Engineer: The surface this nanobody covers, on a cupin domain-containing protein from Halobacteria, is a largely acidic set of loops and neighbouring strands.

The target sequence is: MPHQYTITQIRDLDREEAPKSGTAYGDLTAELGCTEIALRIWFLEPGDEITYHRETEQEELYYVIDGPGQMRIEGEAIEVPEDSVVRVPPESARQVFNDSPEGIHTWLIAGAPKDESEAEYIEL

The starting binder is: QVKLEESGGGSVQTGGSLRLTCAASGRISSSVIIGWFRQAPGKEREFVSGINLRSGRTGYADSVKGRFTISRDNAKNTVDLQMNSLKPEDTAIYYCAALVRERRNGRAIREYYWGQGTQVTVSS

Predicted starting complex, target first:
């Protein structure tokens, strides 16, 4: 079997908590050994969010596995149907959040380049 | 820091109505979700309905959709659950709960507060 690829199951990931938001995630970048792509799976409980921000370099893809999910993009709140993918260029302010009183939203979020990008956090 | 007091429970016949009130006091932030849960004898506590006080977004368990309505009164600082078309299966202790999210030293903290519960009995 070639050693040029890695397989992992999301259910096997340790969950960590983001320092600013407290939102739970699994670090697929580290688990898969990604060199160019940042990849995390996020589990947003009621009231959870990822901090509203833009990037200097990183283009991001947002895939809602369990939804519908909620995003804020350039100040506009939108509902994203389950099984949708959203591309966000670096300069666009973005956030995912769960303001529902019950239920978890699950997002797979990829960004490239993994390095050489900085988050600019934005007050709402 | 948050105190919750339920009222409005009692006994009714099948098809009757009751209105539960949850009065919240203490420190309420903009990130508060207020919900109703219920527990029948020998069963696990289950979600009934909730409201996100910042966004106004509501949610309902499938078993009560169309029969129960959650609403808030910001002037009185209360959250009400109007329960119509009651069935014997709705018999339970109903608990008001608050999920309060705060930021402390840049870190998000989740705290859950529960009321004492109020009995609802629906007879055949």
């Amino acid at each position: 079997m070639p050693h040029q690829y890695t397989i992992t199951q999301i259910r096997d990931l340790d969950r960590e908590e983001a320092p600013k938001s407290g939102t739970a995630y699994g670090d697929l970048t580290a688990e898969l050994g990604c060199t160019e792509i940042a990849l995390r799976i996020w589990f947003l409980e009621p009231g959870d969010e990822i901090t509203y921000h833009r990037e200097t370099e990183q283009e991001e893809l947002y895939y809602v596995i369990d939804g519908p999910g909620q995003m804020r993009i350039e100040g506009e709140a939108i509902e994203v149907p389950e099984d949708s993918v959203v591309r966000v260029p670096p300069e666009s302010a973005r956030q995912v959040f769960n303001d529902s009183p019950e239920g978890i939203h699950t997002w797979l979020i990829a960004g490239a380049p993994k390095d050489e990008s900085e988050a600019e956090y934005i007050e709402l | 820091q948050v105190k919750l007091e339920e009222s409005g429970g009692g006994s009714v016949q099948t098809g009757g109505s009751l209105r539960l009130t949850c009065a919240a006091s203490g420190r309420i932030s903009s990130s508060v979700i207020i919900g109703w849960f219920r527990q029948a004898p020998g069963k696990e506590r289950e979600f009934v309905s909730g409201i996100n006080l910042r966004s106004g977004r509501t949610g309902y368990a499938d078993s009560v959709k169309g029969r129960f309505t959650i609403s808030r009164d910001n002037a009185k600082n209360t959250v009400d659950l109007q329960m119509n078309s009651l069935k014997p299966e709705d018999t339970a202790i109903y608990y008001c709960a608050a999920l309060v999210r705060e930021r402390r030293n840049g870190r998000a903290i989740r705290e859950y507060y529960w009321g004492q519960g109020t009995q609802v009995t629906v007879s055949s």

Analyst: Structures and outcomes alike are computed, so each verdict comes from a prediction rather than an experiment. Numbering runs sequentially along each chain, not by an antibody scheme. Each round is compared with the parent sequence, the best design so far.

Engineer: In the binder's CDR2, N52 hydrogen-bonds to the backbone of target D99, and R54 grazes target E49. What do N52K and R54H do?

Analyst: They are expected to reduce affinity sharply. The variant has no reliable placement, so contacts cannot explain why.

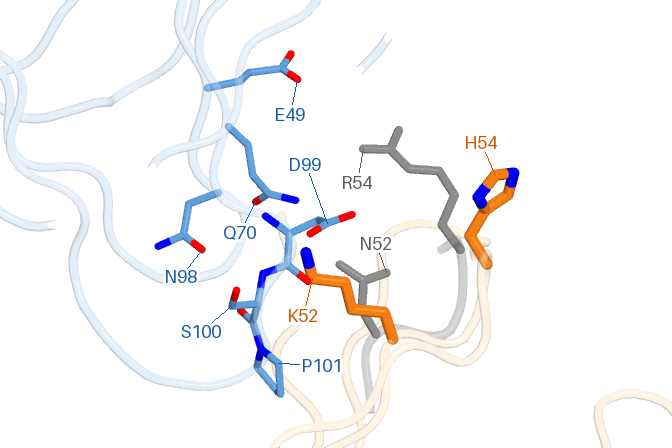
N52K and R54H overlaid on the earlier pose near target E49 and D99, with old side chains gray, new ones orange and target residues blue. Here and below, any dashes link polar atoms that lie close in one sampled model; the text goes by what most predictions agree on, which may be fewer bonds.

Engineer: In CDR3, L99 skims target P46 and Y112 skims target E45. What about L99Y with Y112R?

Analyst: Predicted affinity falls. Both contacts stay marginal, but binder R101 and R103 lose backbone hydrogen bonds to target S21 and K20, suggesting a disturbed loop.

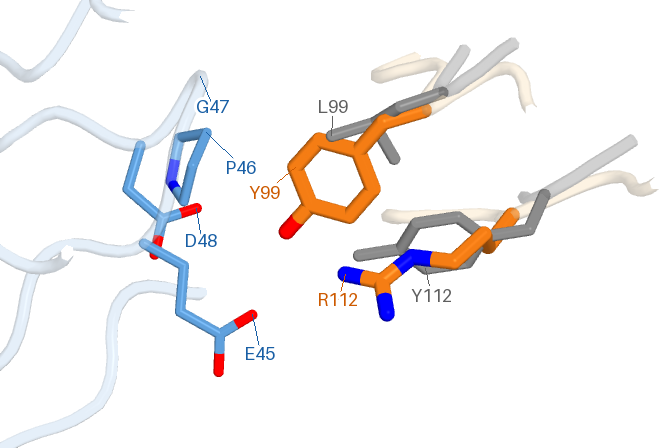
L99Y and Y112R beside target E45 and P46.

Engineer: S31 in CDR1 has no lasting contact, while R110 in CDR3 forms a salt bridge with target D48. And S31I with R110K?

Analyst: This pair is expected to enhance affinity and enters the parent sequence. K110 bridges both target E45 and D48, while I31 finds no steady partner. Lysine may fit this acidic pair better, though neither substitution is tested alone.

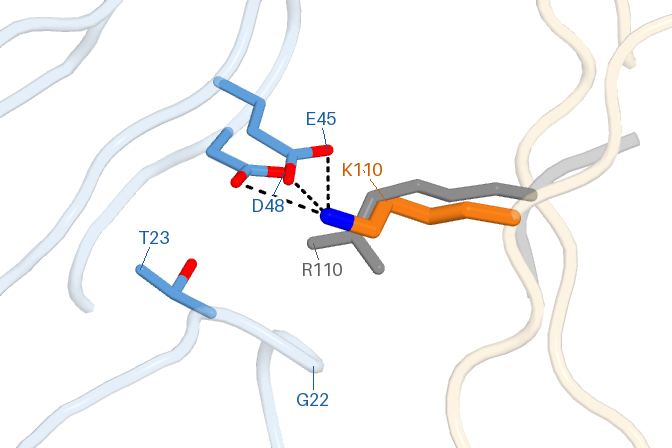
R110K with target E45 and D48.

Engineer: I33 in CDR1 rests against target P46 and P101, and G50 in CDR2 just reaches that same P101. How do I33F and G50R fare?

Analyst: A large reduction in affinity is expected. No dependable pose emerges; the added bulk may not fit against the prolines.

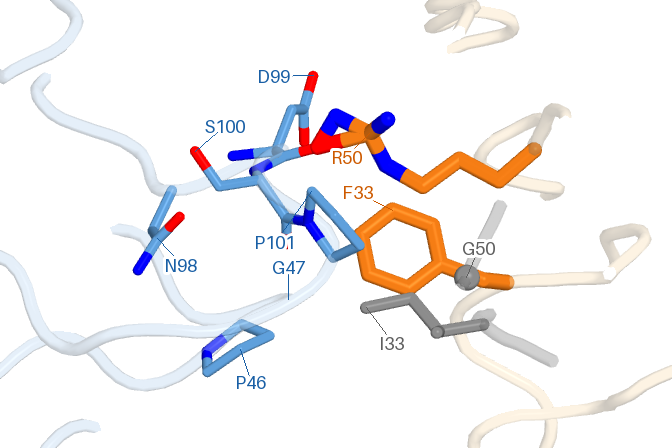
I33F and G50R near target P46 and P101.

Engineer: N52 still bonds to target D99, and R54 now lacks a steady partner. What follows from N52G and R54E?

Analyst: They are expected to enhance affinity, and both carry forward. E54 forms a salt bridge with target R72, lies against target F97 and makes a backbone hydrogen bond to target D99. Binder V32 and I33 also settle against that aspartate. Glycine plausibly makes room while glutamate supplies a complementary charge.

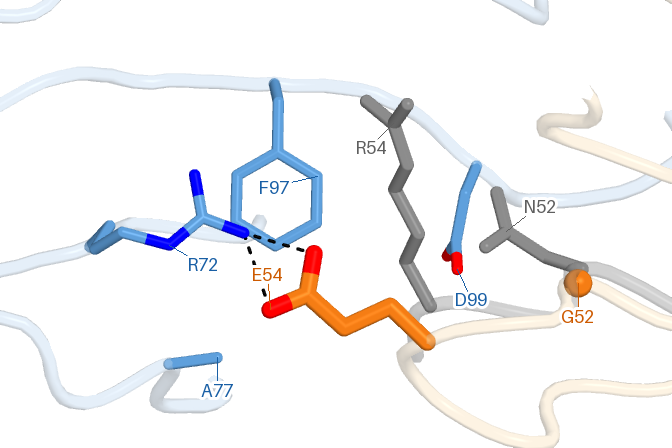
N52G and R54E near target R72, F97 and D99, with the old binder overlaid on the new pose.

Engineer: G52 brushes target D99 and P101. R101, in CDR3, bonds to the target backbone at S21 and G47 and pairs with target E49. What of G52T and R101K?

Analyst: These are expected to reduce affinity. T52 meets target S100 and P101, but E54 loses its salt bridge and K101 lacks the bond to target S21. Threonine may hold CDR2 away from its preferred position.

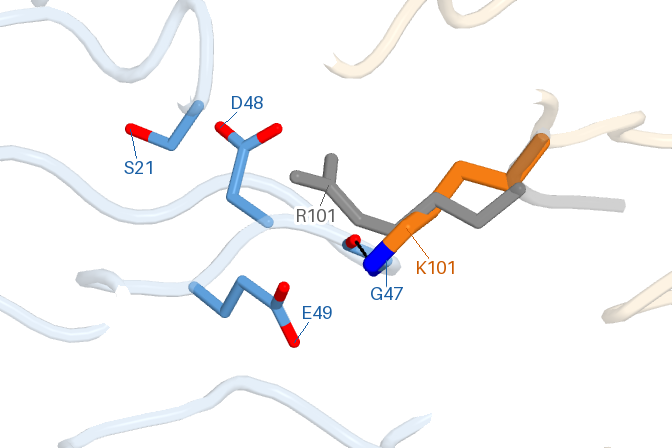
R101K with target S21, G47 and E49.

Engineer: G52 makes those light contacts, and G59 in CDR2 skims target P101 and E102. What about G52P and G59E?

Analyst: Expected affinity drops steeply. Both new side chains press on target P101, yet I33 leaves target P46 and E54 leaves target F97. The new contacts seem to displace more useful ones.

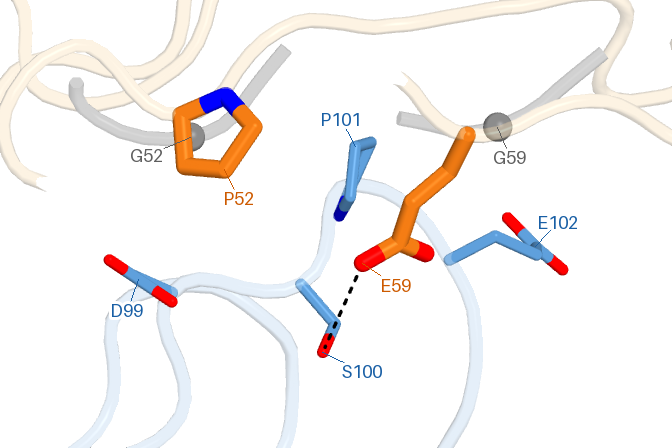
G52P and G59E along target D99 to E102.

Engineer: E54 pairs with target R72. R57, also in CDR2, pairs with target E79 and hydrogen-bonds to target P68, G69, S100 and H105. How about E54R with R57Y?

Analyst: That is expected to reduce affinity greatly. R54 turns to target E49, while Y57 leans on target E79, S100 and P101 without arginine's polar bonds. Losing both original salt bridges is a plausible cause.

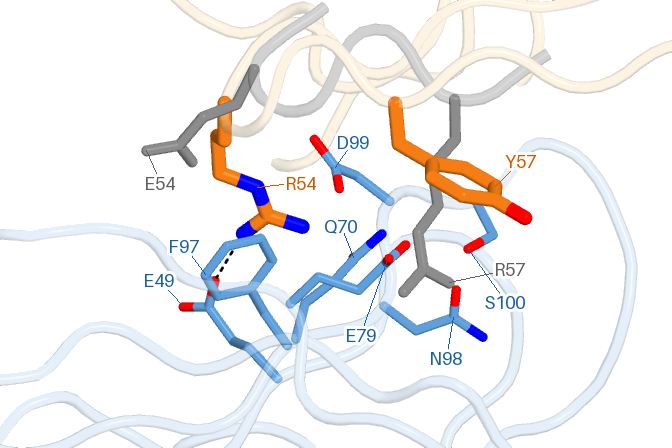
E54R and R57Y among target E49, E79, F97 and S100.

Engineer: In CDR3, R101 engages target S21, G47 and E49, and R107 grazes target P19 and K20. What do R101I and R107D do?

Analyst: Predicted affinity is about level, so the parent sequence stays. I101 gives up the polar contacts and D107 remains peripheral, but binder R103 picks up target E49, perhaps compensating.

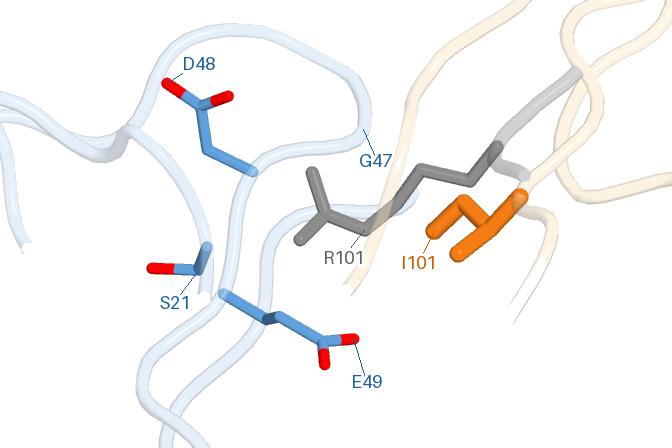
R101I near target G47 and E49.

Engineer: G50 only skims target P101, as R107 does target P19 and K20. And G50S with R107S?

Analyst: The prediction is much lower affinity. S50 presses against target P101 and S107 bonds to the backbone of target K20, while E54 loses contacts with target F97 and D99. Even serine may crowd position 50.

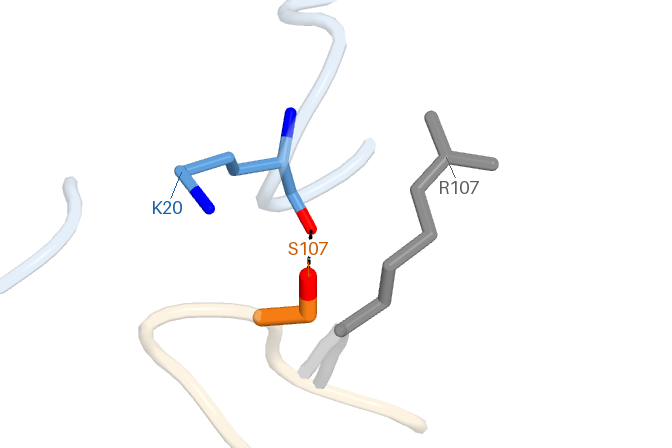
R107S beside target K20, with the old binder overlaid on the new pose.

Engineer: S55 in CDR2 hydrogen-bonds to target Q70 and D99, and R57 holds its polar network. What happens with S55K and R57S?

Analyst: They are expected to reduce affinity severely. K55 reaches target A77, S57 keeps only faint contacts, and E54 loses its hold on target F97 and D99. Lysine might sit poorly near the positive target R72.

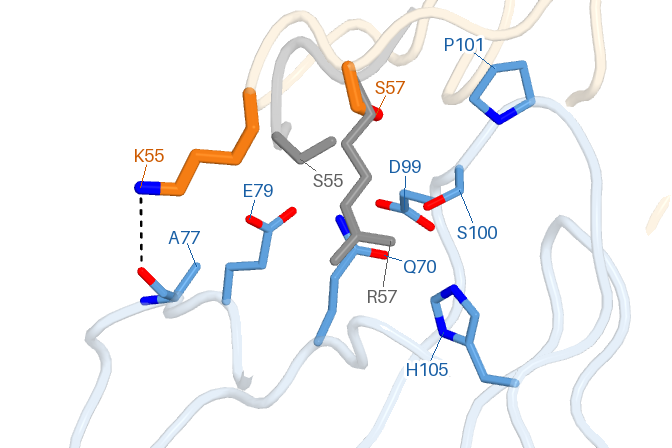
S55K and R57S near target Q70, A77 and D99.

Engineer: L53 in CDR2 brushes target D99, and R57 has that same network. What if L53R accompanies R57S?

Analyst: Essentially no change in affinity is expected, and neither is kept. R53 stays marginal and S57 rests on target S100. The arginine network looks dispensable, which points toward S55K in the previous round.

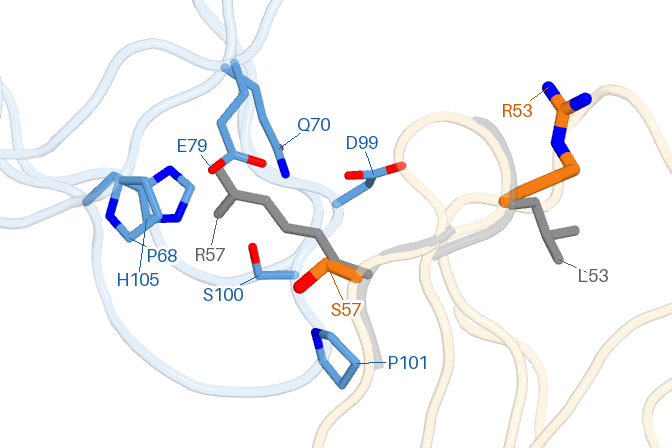
L53R and R57S with target E79, D99 and S100.

Engineer: I51 in CDR2 hardly reaches target P101, and R107 grazes target P19 and K20. What about I51V and R107K?

Analyst: Modelled affinity holds steady, as does the parent sequence. Both substitutions preserve the chemistry of glancing contacts, which probably explains it.

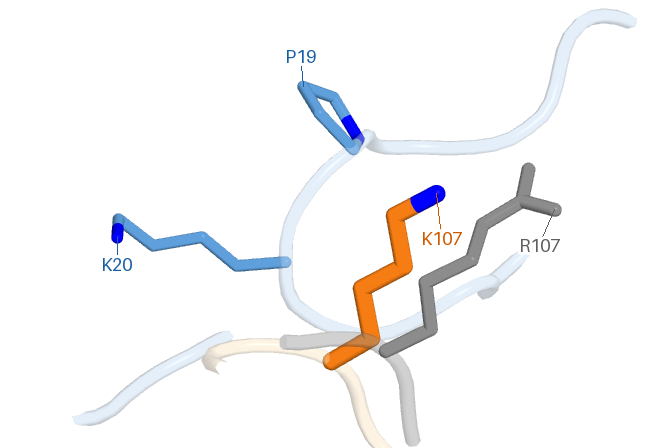
R107K beside target P19 and K20.

Engineer: I33 nestles against target P46, D99 and P101, and T58 in CDR2 skims the last. How do I33R and T58Y fare?

Analyst: A steep loss of affinity is predicted. The binder adopts another pose, with R33 pairing with target E17 and Y58 lacking a steady partner. A long, charged side chain probably suits the proline patch poorly.

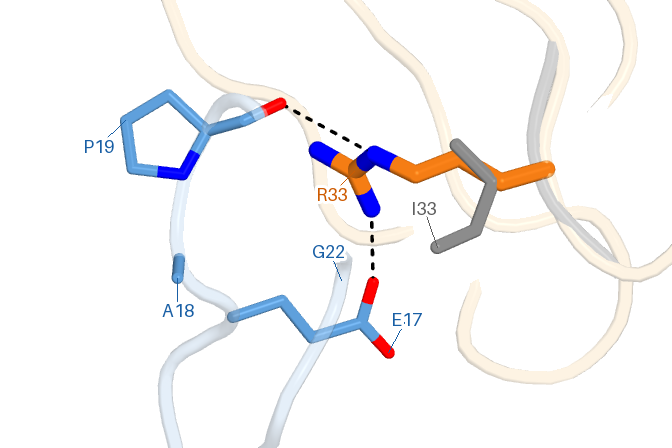
I33R near target E17, P19 and G22, with the old binder overlaid on the new pose.

Engineer: I28 in CDR1 has no stable contact, and S55 bonds to target Q70 and D99. What do I28T and S55L bring?

Analyst: They are expected to enhance affinity and join the parent sequence. L55 lies across target Q70, A77, I78 and F97, while T28 remains unengaged. Covering this partly hydrophobic strand surface likely outweighs serine's hydrogen bonds, though new CDR3 salt bridges may contribute.

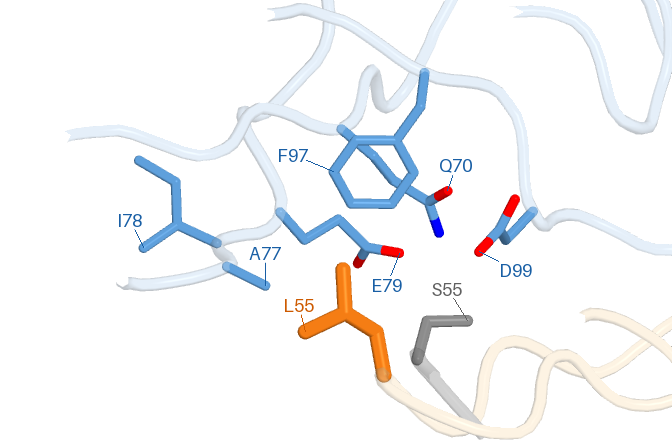
S55L against target Q70, A77, I78 and F97.

Engineer: G50 lightly touches target P101, and Y112 now grazes target P46. What of G50S with Y112G?

Analyst: Predicted affinity falls a long way. S50 only brushes target P101, G112 has no steady contact, and binder I33 and F47 both lose their packing on that proline. Both rounds containing G50S fare poorly, implicating it without isolating it.

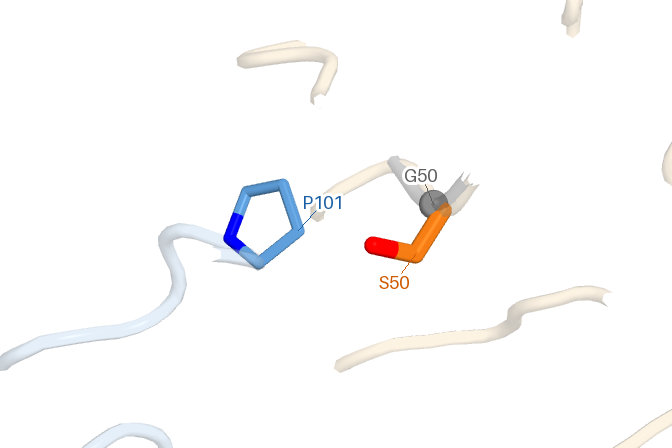
G50S beside target P101.

Engineer: I33 sits on target P46, D99 and P101, while E54 pairs with target R72 and touches target A77. And I33V with E54N?

Analyst: The pair is expected to reduce affinity. V33 no longer reaches target P46, and N54 rests on target F97 and D99 without a salt bridge. Either loss could be responsible.

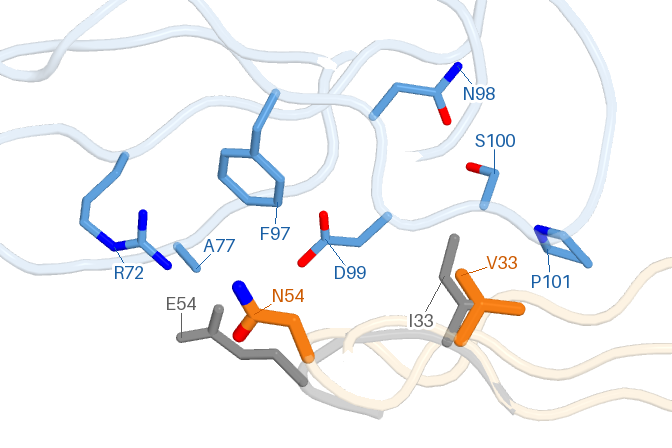
I33V and E54N near target R72, F97, D99 and P101.

Engineer: R57 now rests on target P68 and S100. R101 bonds to target G47 and bridges target E49 and D99. What about R57V and R101S?

Analyst: Much weaker affinity is expected. V57 retains only target S100, S101 loses the salt bridges, and L55 slips off target I78. Each position has tolerated replacement before, so the combination or the changed parent sequence may matter.

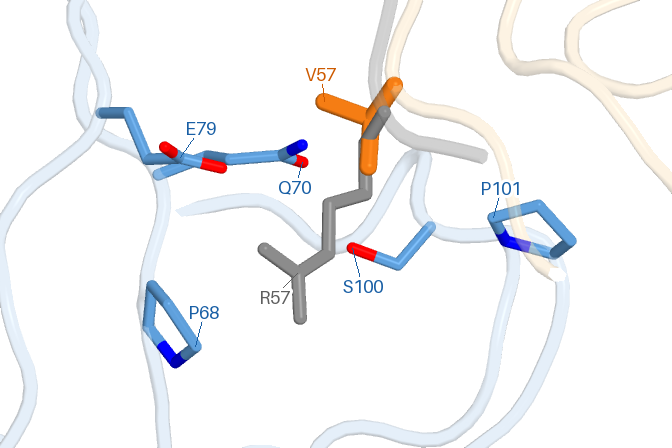
R57V near target P68 and S100.

Engineer: Which design comes out best, and what does this target want?

Analyst: The best carries I28T, S31I, N52G, R54E, S55L and R110K, with a confidently modelled interface and far higher predicted affinity than the start.

Its sequence is: QVKLEESGGGSVQTGGSLRLTCAASGRTSSIVIIGWFRQAPGKEREFVSGIGLELGRTGYADSVKGRFTISRDNAKNTVDLQMNSLKPEDTAIYYCAALVRERRNGRAIKEYYWGQGTQVTVSS

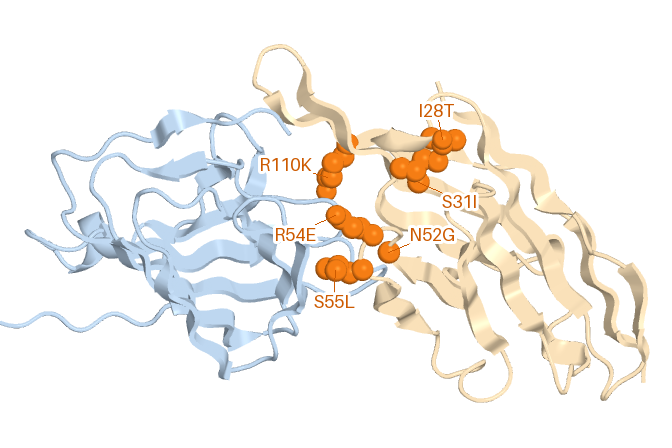
The final complex, with the target pale blue, the binder pale orange and side chains that differ from the start as orange spheres.

Analyst: Since substitutions come in pairs, individual preferences are inferences. The predictions favor isoleucine at binder position 33 against target P46 and P101, glutamate at 54 facing target R72, and leucine at 55 on the strand surface. They also favor positive CDR3 side chains, such as K110 and arginine at 101 or 103, near target D48 and E49. They argue against replacing the binder's glycines at 50 and 52, putting bulk or charge at 33, or placing lysine at 55, even where doing so adds a contact.